Minibinder design against a Sphingomonadales 2'-5' RNA ligase family protein

The site on this 2'-5' RNA ligase family protein from Sphingomonadales poses a problem of mixed chemistry. Arginines, a lysine and histidines lie close to proline, leucine and aromatic side chains, so a binder has to satisfy charged and polar groups while also covering nonpolar surface. All structures and effects described here come from computational prediction and may not reflect real binding.

Target sequence: MGTAPLLITAELPGDVLAWADTLRRAHYPPERNRLRAHVTLFHALPPSAEGEVRRLLADLAKGPPPEARIGGIMNLGRGTAFDVDSPAMVQLHSIMAERLHGLLTMQDDRRLRLHITVQNKVEPAAARALQTELAQLNERRKFVFRGFGLYAWEEGLWREIAQYPFRG

Starting binder: SIINMSNPDIIRMIKRILRRMLADLERELALAESDDSDFYRGRRGGSADADDRENKALRAAIRIIRRLLRLLD

This is the structural model for those sequences.
Amino acid sequence: MGTAPLLITAELPGDVLAWADTLRRAHYPPERNRLRAHVTLFHALPPSAEGEVRRLLADLAKGPPPEARIGGIMNLGRGTAFDVDSPAMVQLHSIMAERLHGLLTMQDDRRLRLHITVQNKVEPAAARALQTELAQLNERRKFVFRGFGLYAWEEGLWREIAQYPFRG
Amino acid sequence: SIINMSNPDIIRMIKRILRRMLADLERELALAESDDSDFYRGRRGGSADADDRENKALRAAIRIIRRLLRLLD
Repeated sequence: MGTAPLLITAELPGDVLAWADTLRRAHYPPERNRLRAHVTLFHALPPSAEGEVRRLLADLAKGPPPEARIGGIMNLGRGTAFDVDSPAMVQLHSIMAERLHGLLTMQDDRRLRLHITVQNKVEPAAARALQTELAQLNERRKFVFRGFGLYAWEEGLWREIAQYPFRG
Repeated sequence: SIINMSNPDIIRMIKRILRRMLADLERELALAESDDSDFYRGRRGGSADADDRENKALRAAIRIIRRLLRLLD
């Protein structure tokens, strides 16, 4: 009987993952950098939802990998992210949100903005400096999501429960 | 009513309240430690020191509640 909140992610393909993780290793405070690069779909669901979430993710992962594109720089205030454009993943998120209605945090009950965080928990000046630097890359690559990830918050770390690769 | 509850009933009620508090605090800590905590929560992200103090207070509260639950076992 755990008290561990659940995290649901959209998982990145190997090349995008490696690229984003290189940025995280360089710019995310190492004591705070607890996960590989990802896109968060739901931040902290109650642990009692695990069974329903596992069934939902397994079912939705039977579909084709959603297409996505890296967008512009997103200012997190004390961090930096890349915006992600994926109407297909937004659709999948909407399906999940409807099934999980009543269980969502305030953060997860707000308008969805898919993004890949490469820096958080720094001073705003450091965030602005990185954003200026990364804007010069003009990174706009297309990719497909690899799958969903499910994690539990245990003892200050996210423990991986399961991965749900898209099958197509 | 609570006034008429036996000692075992009172202990069960206290444990239930502590478990609920623990779950709420763990959820809040997980949100505070998320990749985009300042962006979605609308929290003023002006000071890392203020964030560190809040997280330390959450962790301290969690430790206390866990200790109390162990003592009531």

The 73-residue binder meets the target with its first helix, its second helix and the loop between them. Each design makes a few swaps in the parent sequence, meaning the best binder so far, and is compared with it. Swaps are always in the binder, and target residues are labelled as such.

The first design is R19->Y + F39->Y + A48->I. R19 in the first helix has no stable contact, loop residue F39 rests on target M74 and L76, and A48 in the second helix grazes target R78 and E123. Predicted binding improves, and this becomes the parent sequence. Y19 brushes target T3, Y39 keeps the phenylalanine's contacts, and I48 lies against target R78, K121, V122 and E123. The larger isoleucine plausibly fills space along the carbon stems of these side chains, though its contribution is not isolated.

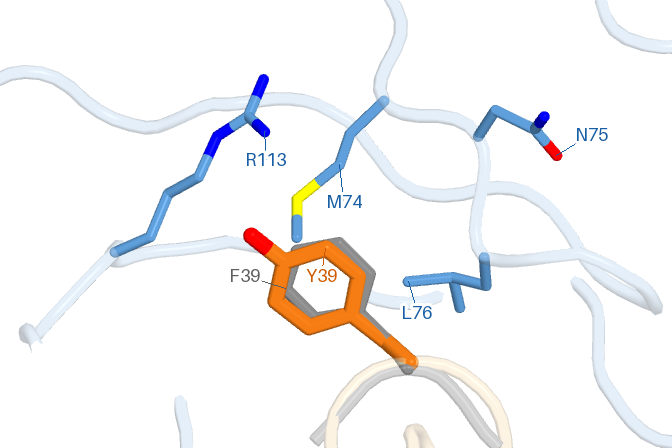
F39->Y beside target M74, N75, L76 and R113, with the old side chain gray, the new one orange and target residues blue. Each close-up shows one of several predicted models, with close polar atoms joined by dashes; some don't hold up in repeat predictions, and the text doesn't count them.

Next is A23->I + D38->E. A23 in the first helix touches target T3, and loop residue D38 forms a salt bridge with target R78. The modeled complex suggests tighter binding, so both swaps are carried forward. I23 extends to target P47. E38 keeps the salt bridge, meets target N120 and K121, and gains a backbone hydrogen bond to N120. Both swaps add reach while preserving chemical character, which may explain the gain.

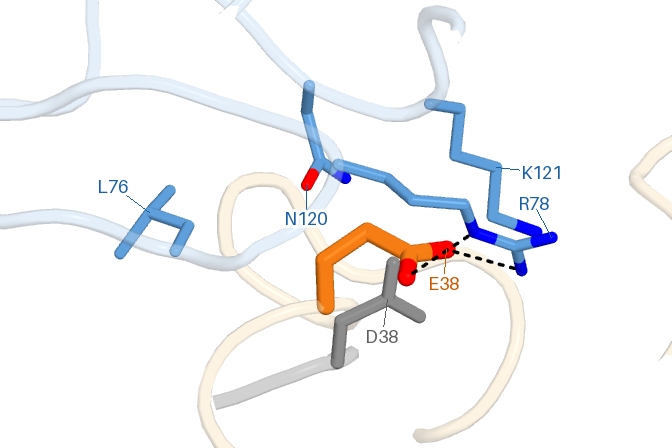
D38->E with target L76, R78, N120 and K121.

L31->Q + D35->Y alters the first helix and the loop. L31 sits against target H43, A44, T105 and Q107, while D35 pairs with target R24, hydrogen-bonds to Y28 and N120, and touches H38. With these swaps the predicted complex is far weaker, and the parent sequence stays. Q31 retains only target A44 and T105, Y35 just skims target N120, and binder D36 loses target H115. Removing a charge and its surrounding hydrogen bonds probably unsettles the loop.

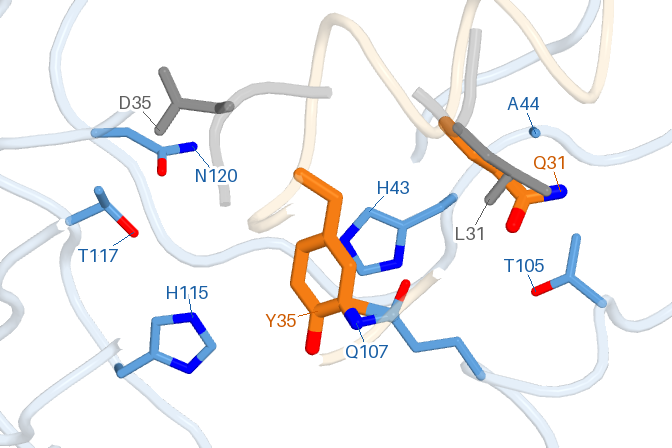
D35->Y and L31->Q with target H43, A44, T105, Q107, H115, T117 and N120.

E38->T + Y40->S changes loop residues on different parts of the site: E38 engages target R78, N120 and K121, and Y40 covers target H43, Q107 and R110. Computed binding deteriorates, so neither swap is kept. T38 only grazes target L76, S40 has no lasting partner, and binder D51 also loses its salt bridge to target R78. The short, neutral replacements seem unable to supply the charge or the surface coverage.

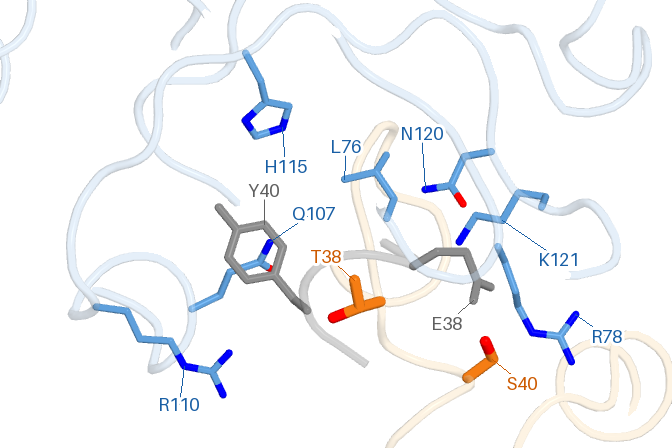
E38->T and Y40->S with target L76, R78, Q107, R110, H115, N120 and K121.

D35->E + R41->Q lengthens the acid paired with target R24 and removes a loop arginine lying near the like charge of target R78. The model suggests much looser binding, and the parent sequence is retained. E35 still bridges to target R24 but loses the hydrogen bonds to Y28 and the contact with H38, while Q41 makes only glancing contacts. Binder S34 and S37 lose their bonds to target N120. Charge alone is apparently insufficient, and the extra methylene may displace the loop.

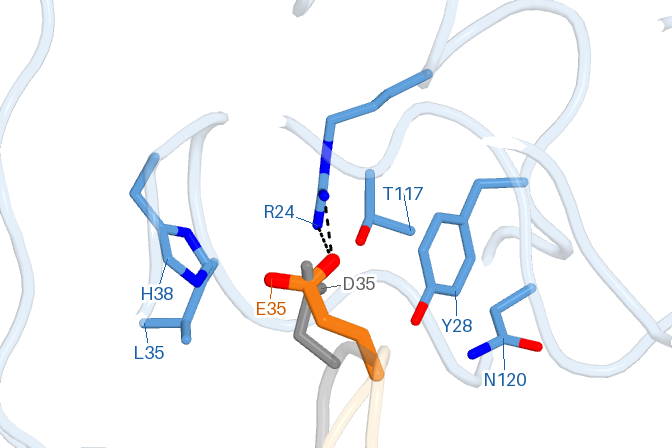
D35->E with target R24, Y28, L35, H38, T117 and N120.

D35->S + Y39->F again replaces the partner of target R24, and removes the hydroxyl from the ring on target M74 and L76. The resulting complex is expected to be much weaker, so the design is dropped. S35 keeps backbone hydrogen bonds to target Y28 and N120 but has no salt bridge, and F39 only brushes target L76 and R110. Since phenylalanine sits well in the starting binder, the lost aspartate is the likelier cause.

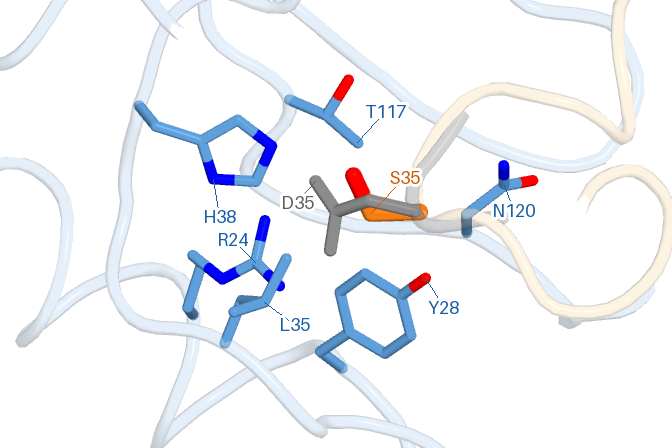
D35->S with target R24, Y28, L35, H38, T117 and N120.

E26->L + A30->V sits in the first helix, where E26 touches target P5 and A30 nestles against target P5, W153 and W158. Predicted binding remains comparable, and the parent sequence is unchanged. L26 adds target T3 and V30 adds target A44, but binder L29 leaves target W153 and binder D35 loses its backbone bond to target Y28. Gains and losses may cancel.

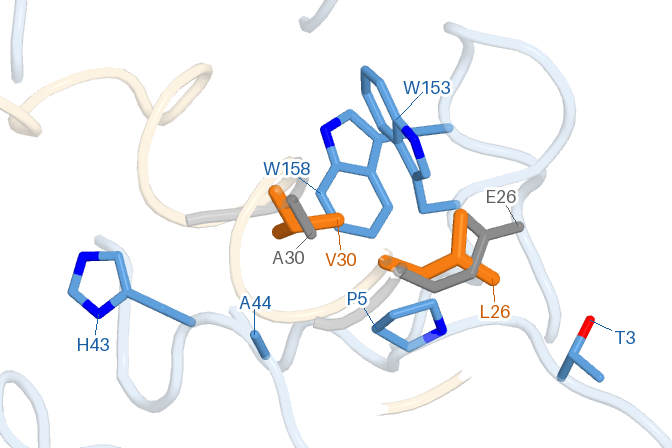
A30->V and E26->L with target T3, P5, H43, A44, W153 and W158.

Y19->E + R41->Y replaces a tyrosine now lying on target M1 and T3, along with the arginine near target R78. The modeled complex points to looser binding, and both swaps are discarded. E19 finds no partner, Y41 skims target Q107, and binder E38 lets go of target N120. The disturbed loop may be responsible. Once again, removing the apparent repulsion at position 41 brings no net benefit.

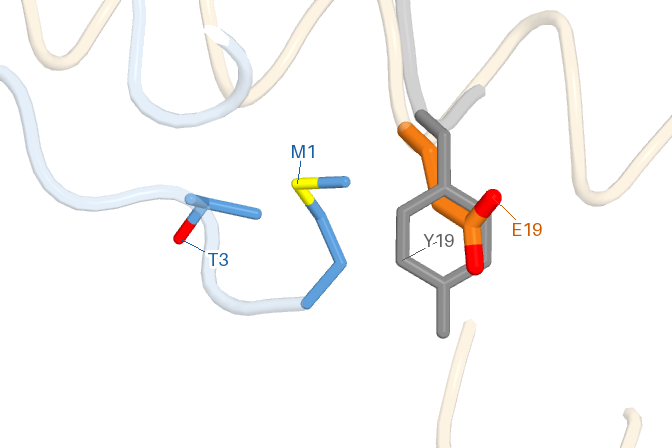
Y19->E with target M1 and T3.

L31->F + R59->I enlarges the leucine against target H43, A44, T105 and Q107, and removes a second-helix arginine close to target R34. With this pair the computed complex is weaker, so the parent sequence stands. F31 holds only target H43 and Q107, and I59 makes no stable contact. Binder S37 and E38 lose hydrogen bonds to target N120, suggesting that the rigid ring may fit less well and shift the loop.

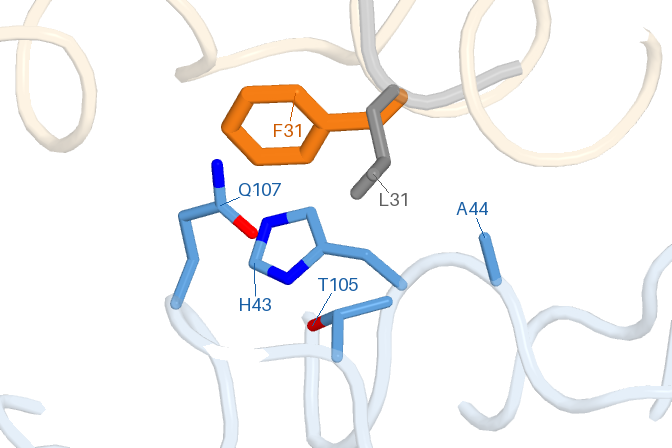
L31->F with target H43, A44, T105 and Q107.

E26->L + G42->Q combines the swap beside target P5 with a change to a loop glycine that has no regular contact. Predicted binding improves, making this the new parent sequence. L26 touches target T3, P5 and E155, and salt bridges appear between binder D51 and target K121 and between binder R66 and target E155. Leucine plausibly suits the proline and removes a negative charge near target E155. Q42 stays off the target, so contacts do not explain any part it plays.

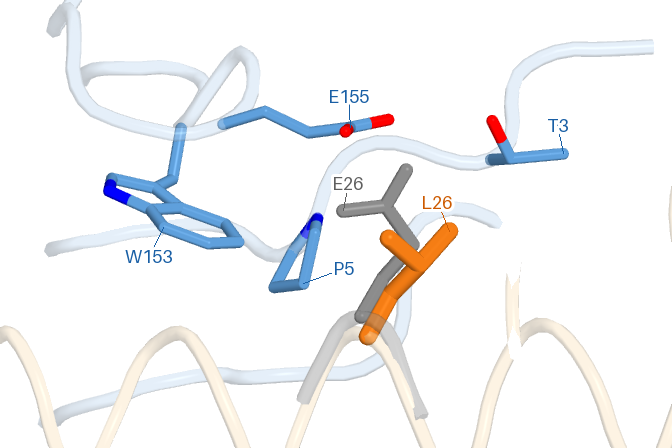
E26->L with target T3, P5, W153 and E155.

D35->S + Y40->N + D52->Y replaces the partner of target R24, the ring over target H43, Q107 and R110, and a second-helix acid paired with target R32. The model suggests far looser binding, and nothing is carried forward. S35 now hydrogen-bonds to target Q107 and N120, N40 grazes target K121, and Y52 has no partner. Binder E38 also loses target R78. With these charge pairs gone, the loop appears to settle differently.

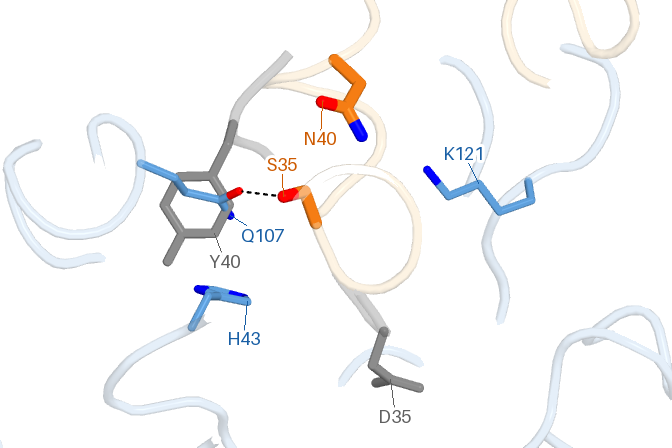
D35->S and Y40->N with target H43, Q107 and K121, the old binder overlaid on the new pose.

In S6->F + A30->V + E33->D, S6 lies in a loop clear of the target, A30 touches target P5 and W153, and E33 in the first helix also touches target W153. The predicted complex is weaker, so the parent sequence remains. F6 stays out of contact, V30 adds target A44 and W158, and D33 gains a salt bridge to target R34. However, binder L26, L29 and D35 each lose an interaction, perhaps because valine nudges the helix.

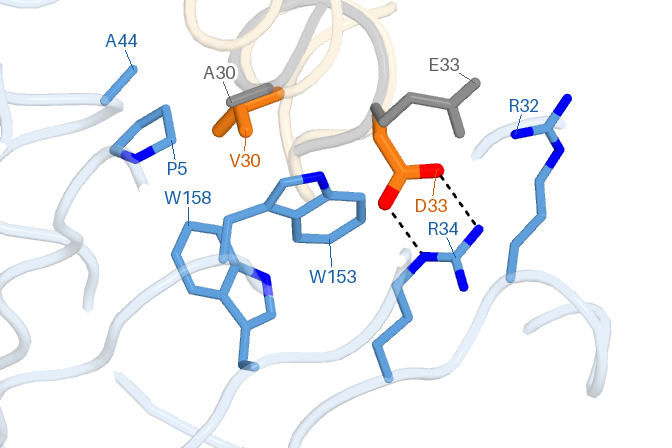
A30->V and E33->D with target P5, R32, R34, A44, W153 and W158.

M13->A + Y19->R + A57->R changes helical positions with no stable target contact in the current parent sequence. Computed binding is about the same, and the swaps are not adopted. None of the new side chains engages the target either, which suggests that Y19 is dispensable in this background.

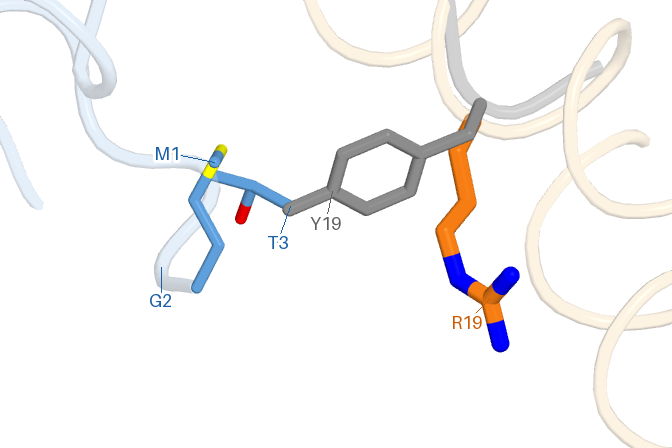
Y19->R with target M1, G2 and T3.

L29->Y + A30->V enlarges neighbors in the first helix that both touch target W153, with A30 also on target P5. The modeled complex indicates looser binding, and the design is set aside. Y29 stays on target W153 and V30 again adds target A44 and W158, but binder E33 loses W153. As in every design with V30, binder D35 loses its backbone bond to target Y28, so bulk here may be paid for in the loop.

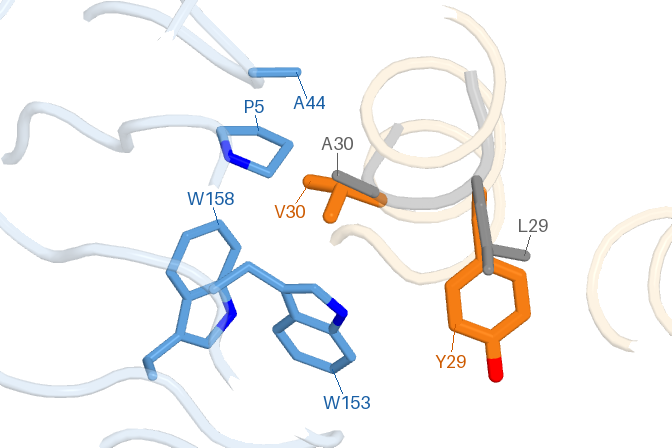
A30->V and L29->Y with target P5, A44, W153 and W158.

In R27->M + D35->W + Y39->D, first-helix R27 lies on target P5 and P46 and hydrogen-bonds to the backbone of A44 and L103. D35 pairs with target R24, and Y39 now covers target M74, L76, R113 and H115. The complex is predicted to be weaker, and the parent sequence is kept. M27 lies along target P5, A44, L45 and P46 without the hydrogen bonds. W35 moves to target H43 and Q107, binder D36 loses H43, and D39 pairs with target R110. These new contacts evidently do not make up for the old ones.

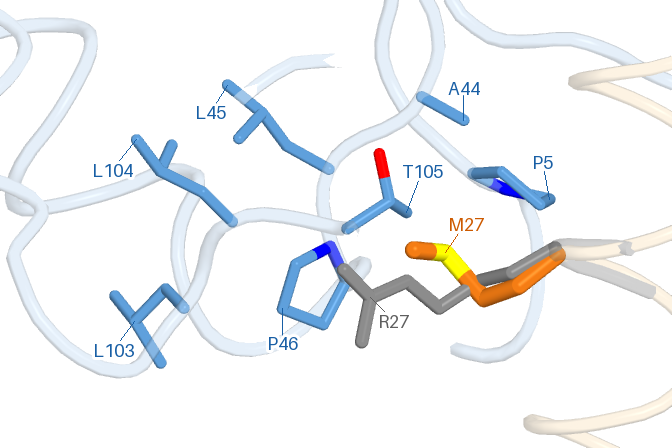
R27->M with target P5, A44, L45, P46, L103, L104 and T105.

The best design overall carries R19->Y + A23->I + E26->L + D38->E + F39->Y + G42->Q + A48->I. It is predicted to bind far better than the starting binder, with a confidently modeled interface.

Final binder: SIINMSNPDIIRMIKRILYRMLIDLLRELALAESDDSEYYRQRRGGSIDADDRENKALRAAIRIIRRLLRLLD

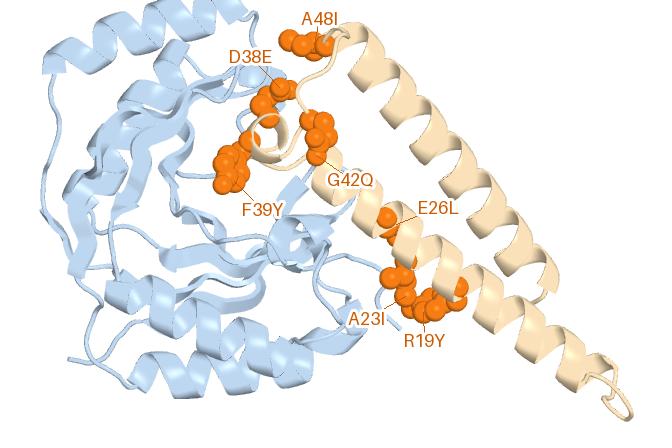
The final complex, with the target pale blue, the binder pale orange and side chains that differ from the start as orange spheres.

The predictions favor an acidic binder loop fitted closely to the target's polar groups. The clearest preference is aspartate at position 35, facing target R24, Y28 and N120: every design that replaces it fares worse, even with glutamate, although each carries other swaps too. Binder D36 bonds to target H43 and H115, E38 reaches target R78 and N120, and aromatic rings at 39 and 40 cover the surfaces around target L76 and Q107.

On the helices, the predictions favor aliphatic side chains at 23, 26, 31 and 48, a small alanine at 30, arginine at 27 for the target backbone, and acids at 51 and 52 for target R78, K121 and R32. They argue against trimming the loop's acids and rings, adding bulk at 29 to 31, or accepting a new local contact that costs the loop its hydrogen bonds.